A minibinder for a UspA domain protein

The target was a UspA domain protein from Desulfovibrionaceae, with this sequence: MITVMEQSTPTMVAVRATDKLTDADYRDVWIPALEKAIGDGGKADALLFMDADFKGWEFKAMWDDAKFGLAHRKDFRRLAVVGGPDWVRWGVRLGELLMDCEVKLYPPEKLDQALEWIVA

The starting binder had this sequence: NEPFDFITVELRAALALDLTDDELDDIEDAIDEIEEMLMEHYPSRRGRRRVRRFIRRLRRMLRRKRAQQ

All structures and binding effects described here were computed, and none was measured.

The first candidate combined Asp5→Phe, Val9→Phe and Leu38→Val, and was predicted to impair binding. Phe5 kept the aspartate's neighbours on the target, Phe59 and Met62. Phe9 traded Phe59 for Ala66, and Val38 stayed against the target's Trp90. Nearby, the binder's Glu2 lost its salt bridge to Lys20 and its hydrogen bond to the backbone of Trp57. The new rings may have displaced that end of the first helix, though no single change could be blamed. The starting design remained the incumbent, the best design so far.

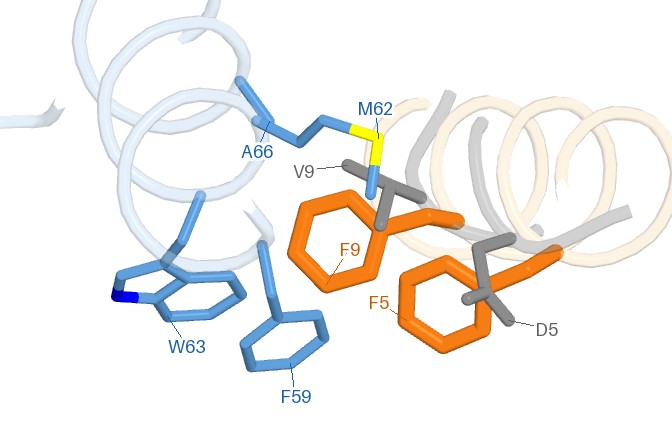
Val9→Phe and Asp5→Phe beside Phe59, Met62, Trp63 and Ala66, with old side chains in gray, new ones in orange and target residues in blue. The close-ups each come from a single predicted structure, whose polar contacts are dashed; the text follows the consensus of the predictions, so the two can differ.

Glu10→Val, in the binder's first helix, was predicted to impair binding. The glutamate had sat near the target's Asp65, a like charge, while touching Gly91 and Leu94. Valine removed that pairing and kept both contacts, but the binder's Leu17 came away from the target's Leu70 and Leu98, and Glu2 lost its salt bridge. Relieving an apparent repulsion was evidently not enough.

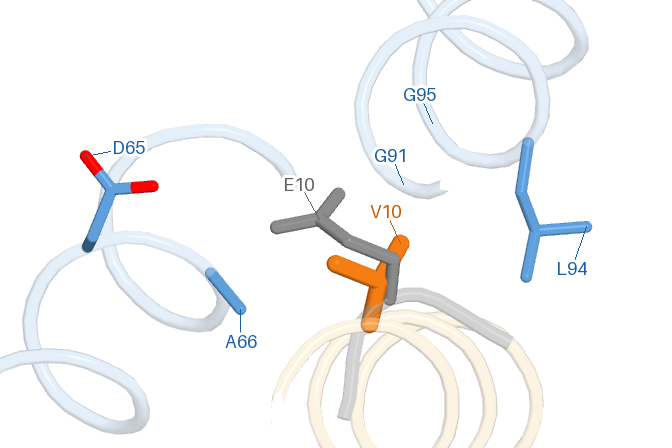
Glu10→Val with the target's Asp65, Gly91 and Leu94.

With Ala13→Ile, one turn along, the prediction was impaired binding. Alanine had only grazed the target's Ala66, Leu70 and Leu98, whereas isoleucine settled against them and reached Trp63. Extra hydrophobic contact usually helps, so the contacts did not explain the loss.

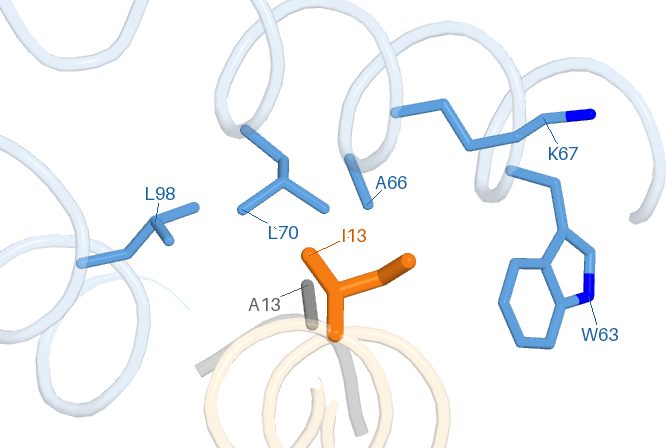
Ala13→Ile among the target's Trp63, Ala66, Leu70 and Leu98.

Glu2→Met, at the binder's N-terminus, left predicted binding about the same. Methionine gave up the salt bridge to the target's Lys20 and the hydrogen bond to Trp57, kept Met62 and Trp87, and added Gly56. Nonpolar contact may have made up for the polar bonds. The incumbent stayed.

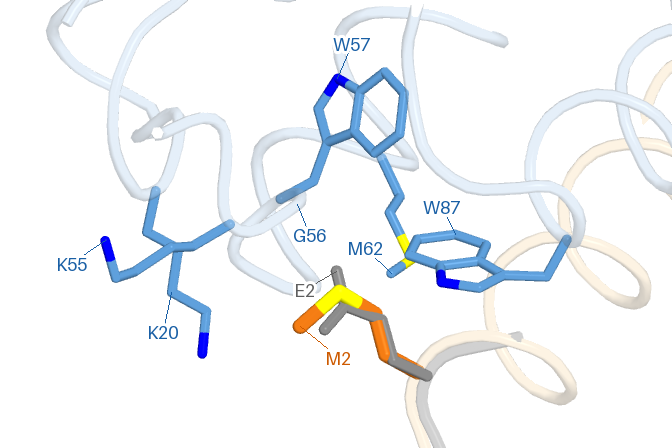
Glu2→Met near the target's Lys20, Gly56, Trp57, Met62 and Trp87.

Ala14→Met was predicted to improve binding. From the first helix, alanine had hardly reached the target's Leu94 and Leu98. Methionine lay against both, and against Leu70, Gly95 and Leu97, while the binder's Leu19 and Glu23 also came into contact with Leu98. A long, flexible, nonpolar side chain can adapt to a leucine-rich surface, which probably outweighed the loss of the Glu2 salt bridge. This candidate became the incumbent.

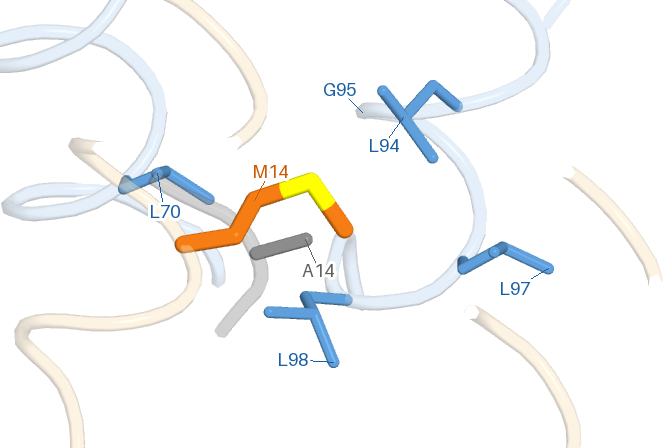
Ala14→Met with the target's Leu70, Leu94, Gly95, Leu97 and Leu98.

Together, Glu2→Asp, Met14→Trp and Leu19→Ile were predicted to impair binding severely. In the incumbent, Glu2 had bonded to the target's Trp57 backbone, Met14 had lain among the leucines, and Leu19, in the loop between the first two helices, had touched Leu98. The new complex could not be modelled with confidence, so there were no reliable contacts to compare. The rigid bulk of tryptophan was a plausible cause, but it was not tested alone.

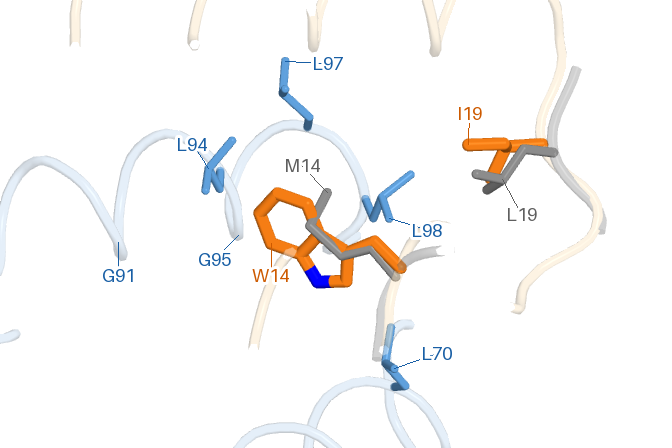
Met14→Trp and Leu19→Ile with the target's Leu70, Leu94, Leu97 and Leu98.

Glu10→Tyr was predicted to impair binding. Tyrosine replaced the like-charge pairing at the target's Asp65 with a hydrogen bond, kept Gly95, and exchanged Leu94 for Ala66. That looked attractive on paper, but as with valine, removing the glutamate brought no benefit. Perhaps the site suited a slender polar chain better than a ring.

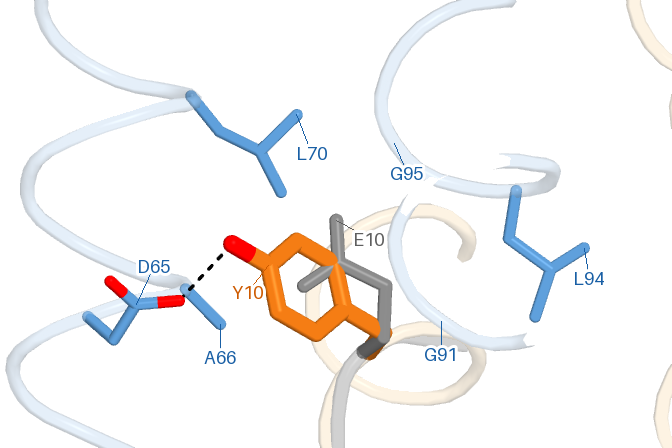
Glu10→Tyr beside the target's Asp65, Ala66, Leu94 and Gly95.

Impaired binding was also the prediction for Leu11→Phe. Both the old and the new side chain merely brushed the target's Leu94, so the ring added bulk without adding interface. The binder's Glu23 gained a salt bridge to the target's Arg73, and the contacts left the decline unexplained.

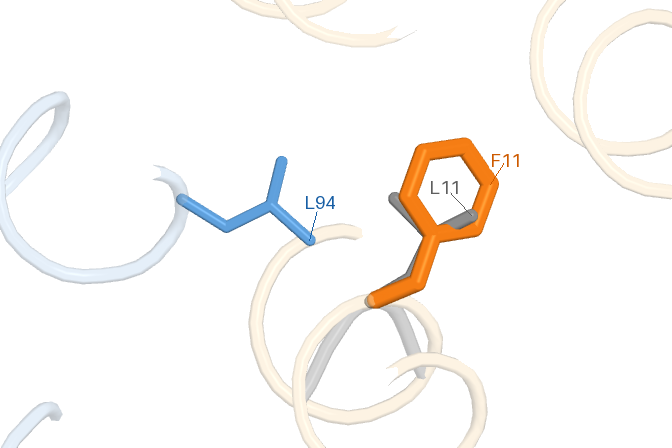
Leu11→Phe next to the target's Leu94.

In the binder's second helix, Met37→Val made no appreciable difference to predicted binding. Valine rested against the target's Trp90 as methionine had, suggesting that this contact did not need a long side chain. The incumbent kept its methionine.

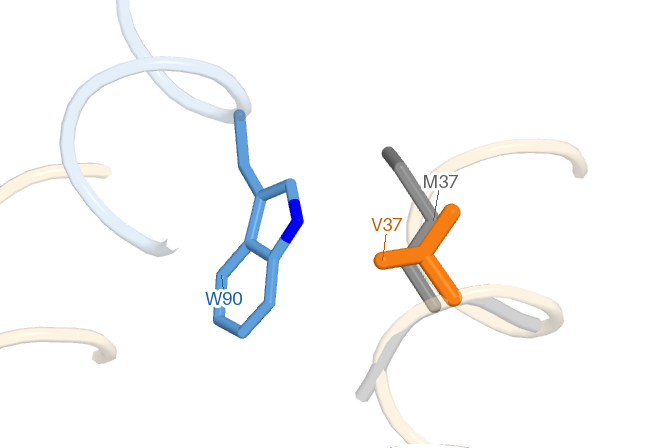
Met37→Val beside the target's Trp90.

Ile27→Met, in the same helix, was predicted to leave binding essentially unchanged. Isoleucine had skimmed the target's Leu94 and Leu97. Methionine made fuller contact with Leu97, but the binder's Met14 lost its own contact there. One gain may have cancelled one loss, and the change was not kept.

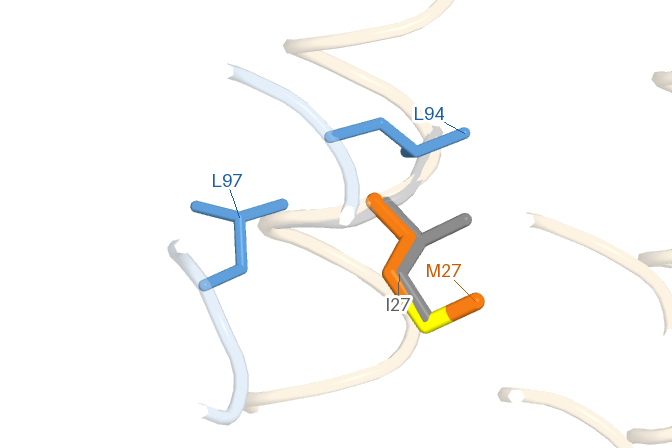
Ile27→Met near the target's Leu94 and Leu97.

A candidate carrying Leu11→Ala, Ala13→Ile and Met14→Leu was predicted to impair binding. Position 11 remained marginal, while Ile13 extended from the target's Ala66 to Trp63, Lys67, Leu70 and Leu98. Leu14 kept Leu94, Leu97 and Leu98 but missed Leu70 and Gly95, and the binder's Leu19 and Glu23 left Leu98. Leucine's shorter reach may have mattered, although Ile13 had already been unfavorable alone.

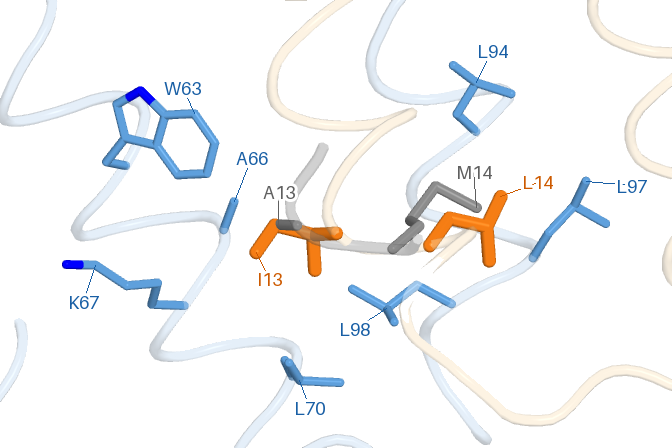
Met14→Leu and Ala13→Ile with the target's Trp63, Ala66, Leu70, Leu94 and Leu98.

For Glu10→Phe, binding was predicted to be greatly impaired. Like tyrosine, phenylalanine touched the target's Ala66 and Gly95 and left Leu94, but it had no hydroxyl to offer Asp65. The binder's Leu17 also lost Leu70. A wholly nonpolar ring near a carboxylate could explain why this fared worse than tyrosine. Taken with valine, these results suggested a site that preferred a flexible polar side chain.

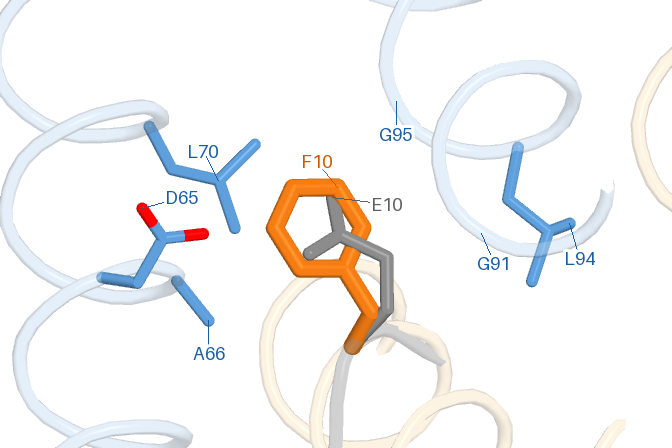
Glu10→Phe beside the target's Asp65, Ala66, Leu94 and Gly95.

Shortening the loop residue with Leu19→Val had little effect on predicted binding. Valine still reached the target's Leu98, though the binder's Met14 slipped off Leu97. Either aliphatic side chain seemed adequate here, and the incumbent stood.

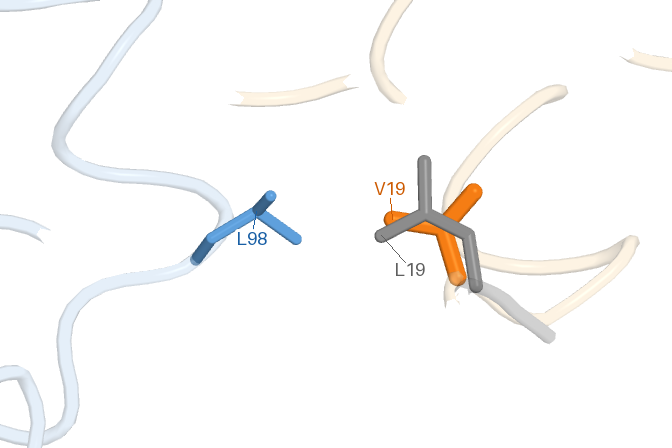
Leu19→Val next to the target's Leu98.

The combination of Ala13→Leu, Met14→Trp and Asp26→Val was predicted to impair binding drastically. Previously, Ala13 had touched the target's Ala66, Met14 the leucine patch, and Asp26 Leu97. No trustworthy arrangement of the new complex emerged. Both candidates with Trp14 had now behaved this way, which strengthened the suspicion that it was too bulky without proving it.

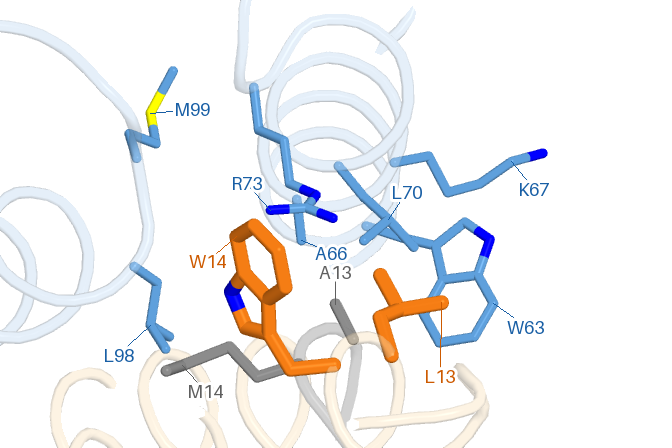
Met14→Trp and Ala13→Leu with the target's Trp63, Ala66, Leu70, Arg73 and Leu98.

Ile27→Leu was predicted to impair binding. Leucine, like its isomer, only skirted the target's Leu94 and Leu97, and the binder's Met14 lost Leu97. That loss had also accompanied methionine at position 27, but leucine offered no closer contact in return, which might account for the difference.

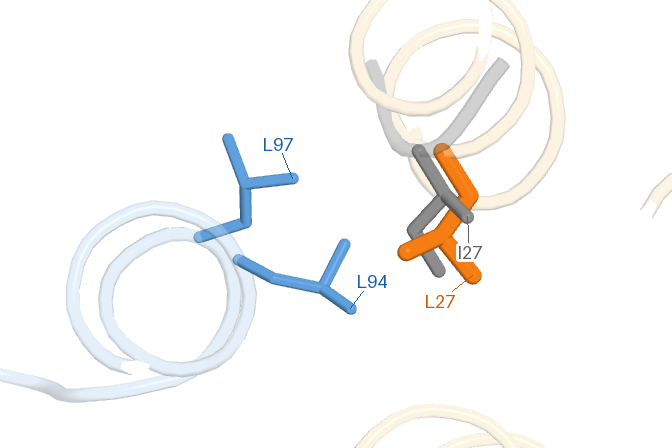
Ile27→Leu near the target's Leu94 and Leu97.

One turn further along the second helix, Ala30→Trp was predicted to impair binding sharply. Alanine had made glancing contact with the target's Leu94 and Leu97. Tryptophan pressed against Leu94 and formed a hydrogen bond to the backbone of Trp90, but the binder's Ile34 shifted from Leu94 to Trp90, and Glu10 lost Gly95. The large ring probably disturbed the fit of both helices by more than its new bond could repay.

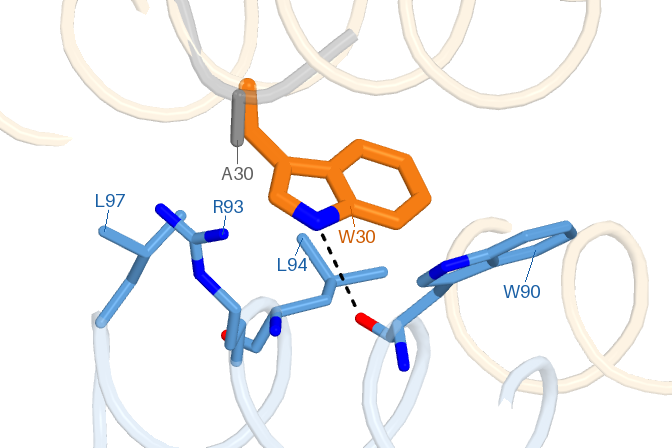
Ala30→Trp among the target's Trp90, Arg93, Leu94 and Leu97.

Ala13→Val, Met37→Asp and His41→Ala were jointly predicted to improve binding. Val13 added the target's Trp63, Lys67 and Leu70 to the contact with Ala66. Unlike isoleucine, it stopped short of Leu98, perhaps filling the space without crowding it. Asp37 stayed against the target's Trp90, formed a hydrogen bond to it and made a salt bridge with Arg93, as did the binder's Glu33. Ala41 largely let go of Trp90. Both compact hydrophobic filling and complementary charge could have helped, but their shares could not be separated. All three changes passed into the new incumbent.

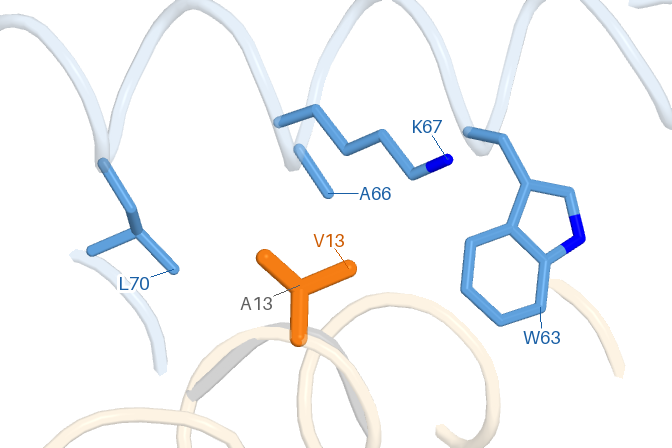
Ala13→Val with the target's Trp63, Ala66, Lys67 and Leu70.

Predicted binding hardly moved with Pro3→Ala. Alanine kept the contact with the target's Trp87, so the proline ring at the start of the first helix appeared dispensable. With nothing gained, the incumbent retained Pro3.

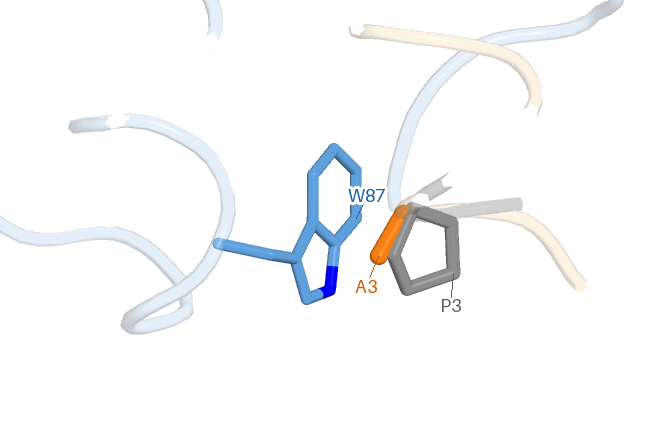
Pro3→Ala beside the target's Trp87.

Leu38→Met, in the second helix, was predicted to improve binding. Methionine lay against the target's Trp90, as leucine had, and the binder's Tyr42 now joined that contact. Glu10 moved away from the like charge of Asp65 and onto Gly91, while Phe6 lost the target's Val88. The flexible side chain may have let the binder settle more comfortably around the tryptophan. This candidate became the incumbent.

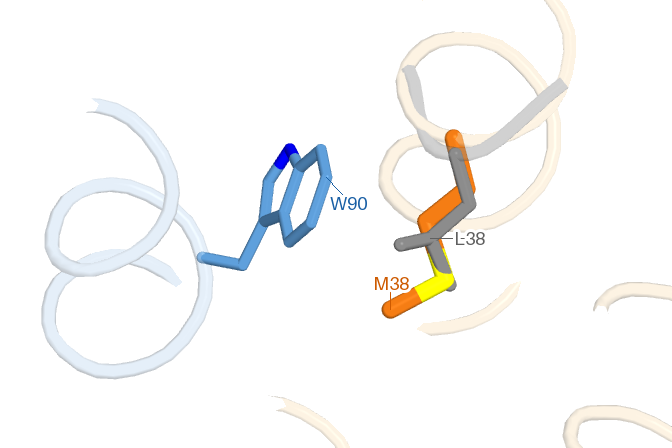
Leu38→Met against the target's Trp90.

That design was the best overall. It carried Ala13→Val, Ala14→Met, Met37→Asp, Leu38→Met and His41→Ala, had a confidently modelled interface, and was predicted to bind far better than the starting design. Its sequence was: NEPFDFITVELRVMLALDLTDDELDDIEDAIDEIEEDMMEAYPSRRGRRRVRRFIRRLRRMLRRKRAQQ

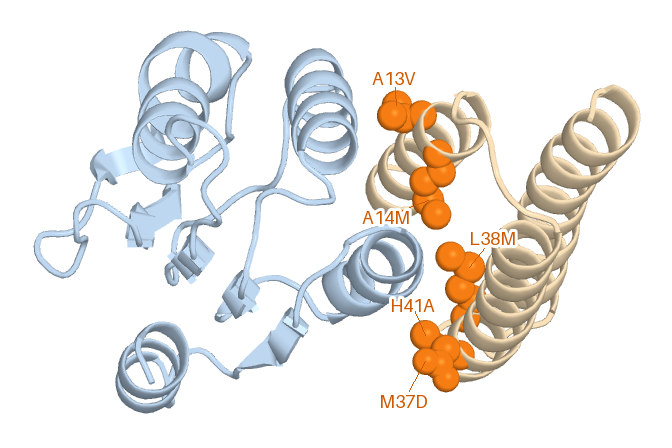
The final complex, with the target in pale blue, the binder in pale orange and side chains that differ from the start as orange spheres.

What, then, did this target want? The predictions favored nonpolar side chains of the right reach along its hydrophobic helices. On the binder's first helix, Phe6 lay against the target's Trp57, Met62 and Trp87, and Val9 against Phe59, Met62 and Trp63. The clearest preference was for a long, flexible methionine at position 14, among the target's Leu70, Leu94 and Leu98. A compact valine at 13 belonged to a favored combination, whereas isoleucine was disfavored. The binder's Ile7, Ile34, Met38 and Tyr42 gathered around the target's Trp90, with methionine preferred to leucine at 38.

Polar groups completed the modelled interface. The binder's Glu23, Glu33 and Asp37 ended up paired with the target's Arg73, Arg93 and Arg89, respectively, though none of these salt bridges was tested in isolation. Glutamate at binder position 10, hydrogen-bonded to the target's Gly95 backbone in the final model, was favored over every replacement tried. Positions 2, 3, 19 and 27 each tolerated a substitution without benefiting from it.

The predictions argued against aromatic rings at binder positions 10, 11 and 30, and probably 14, and against valine at 10 and leucine at 27. They favored side chains that fitted the available space and let their neighbours sit well, and an added contact or hydrogen bond alone did not ensure better predicted binding.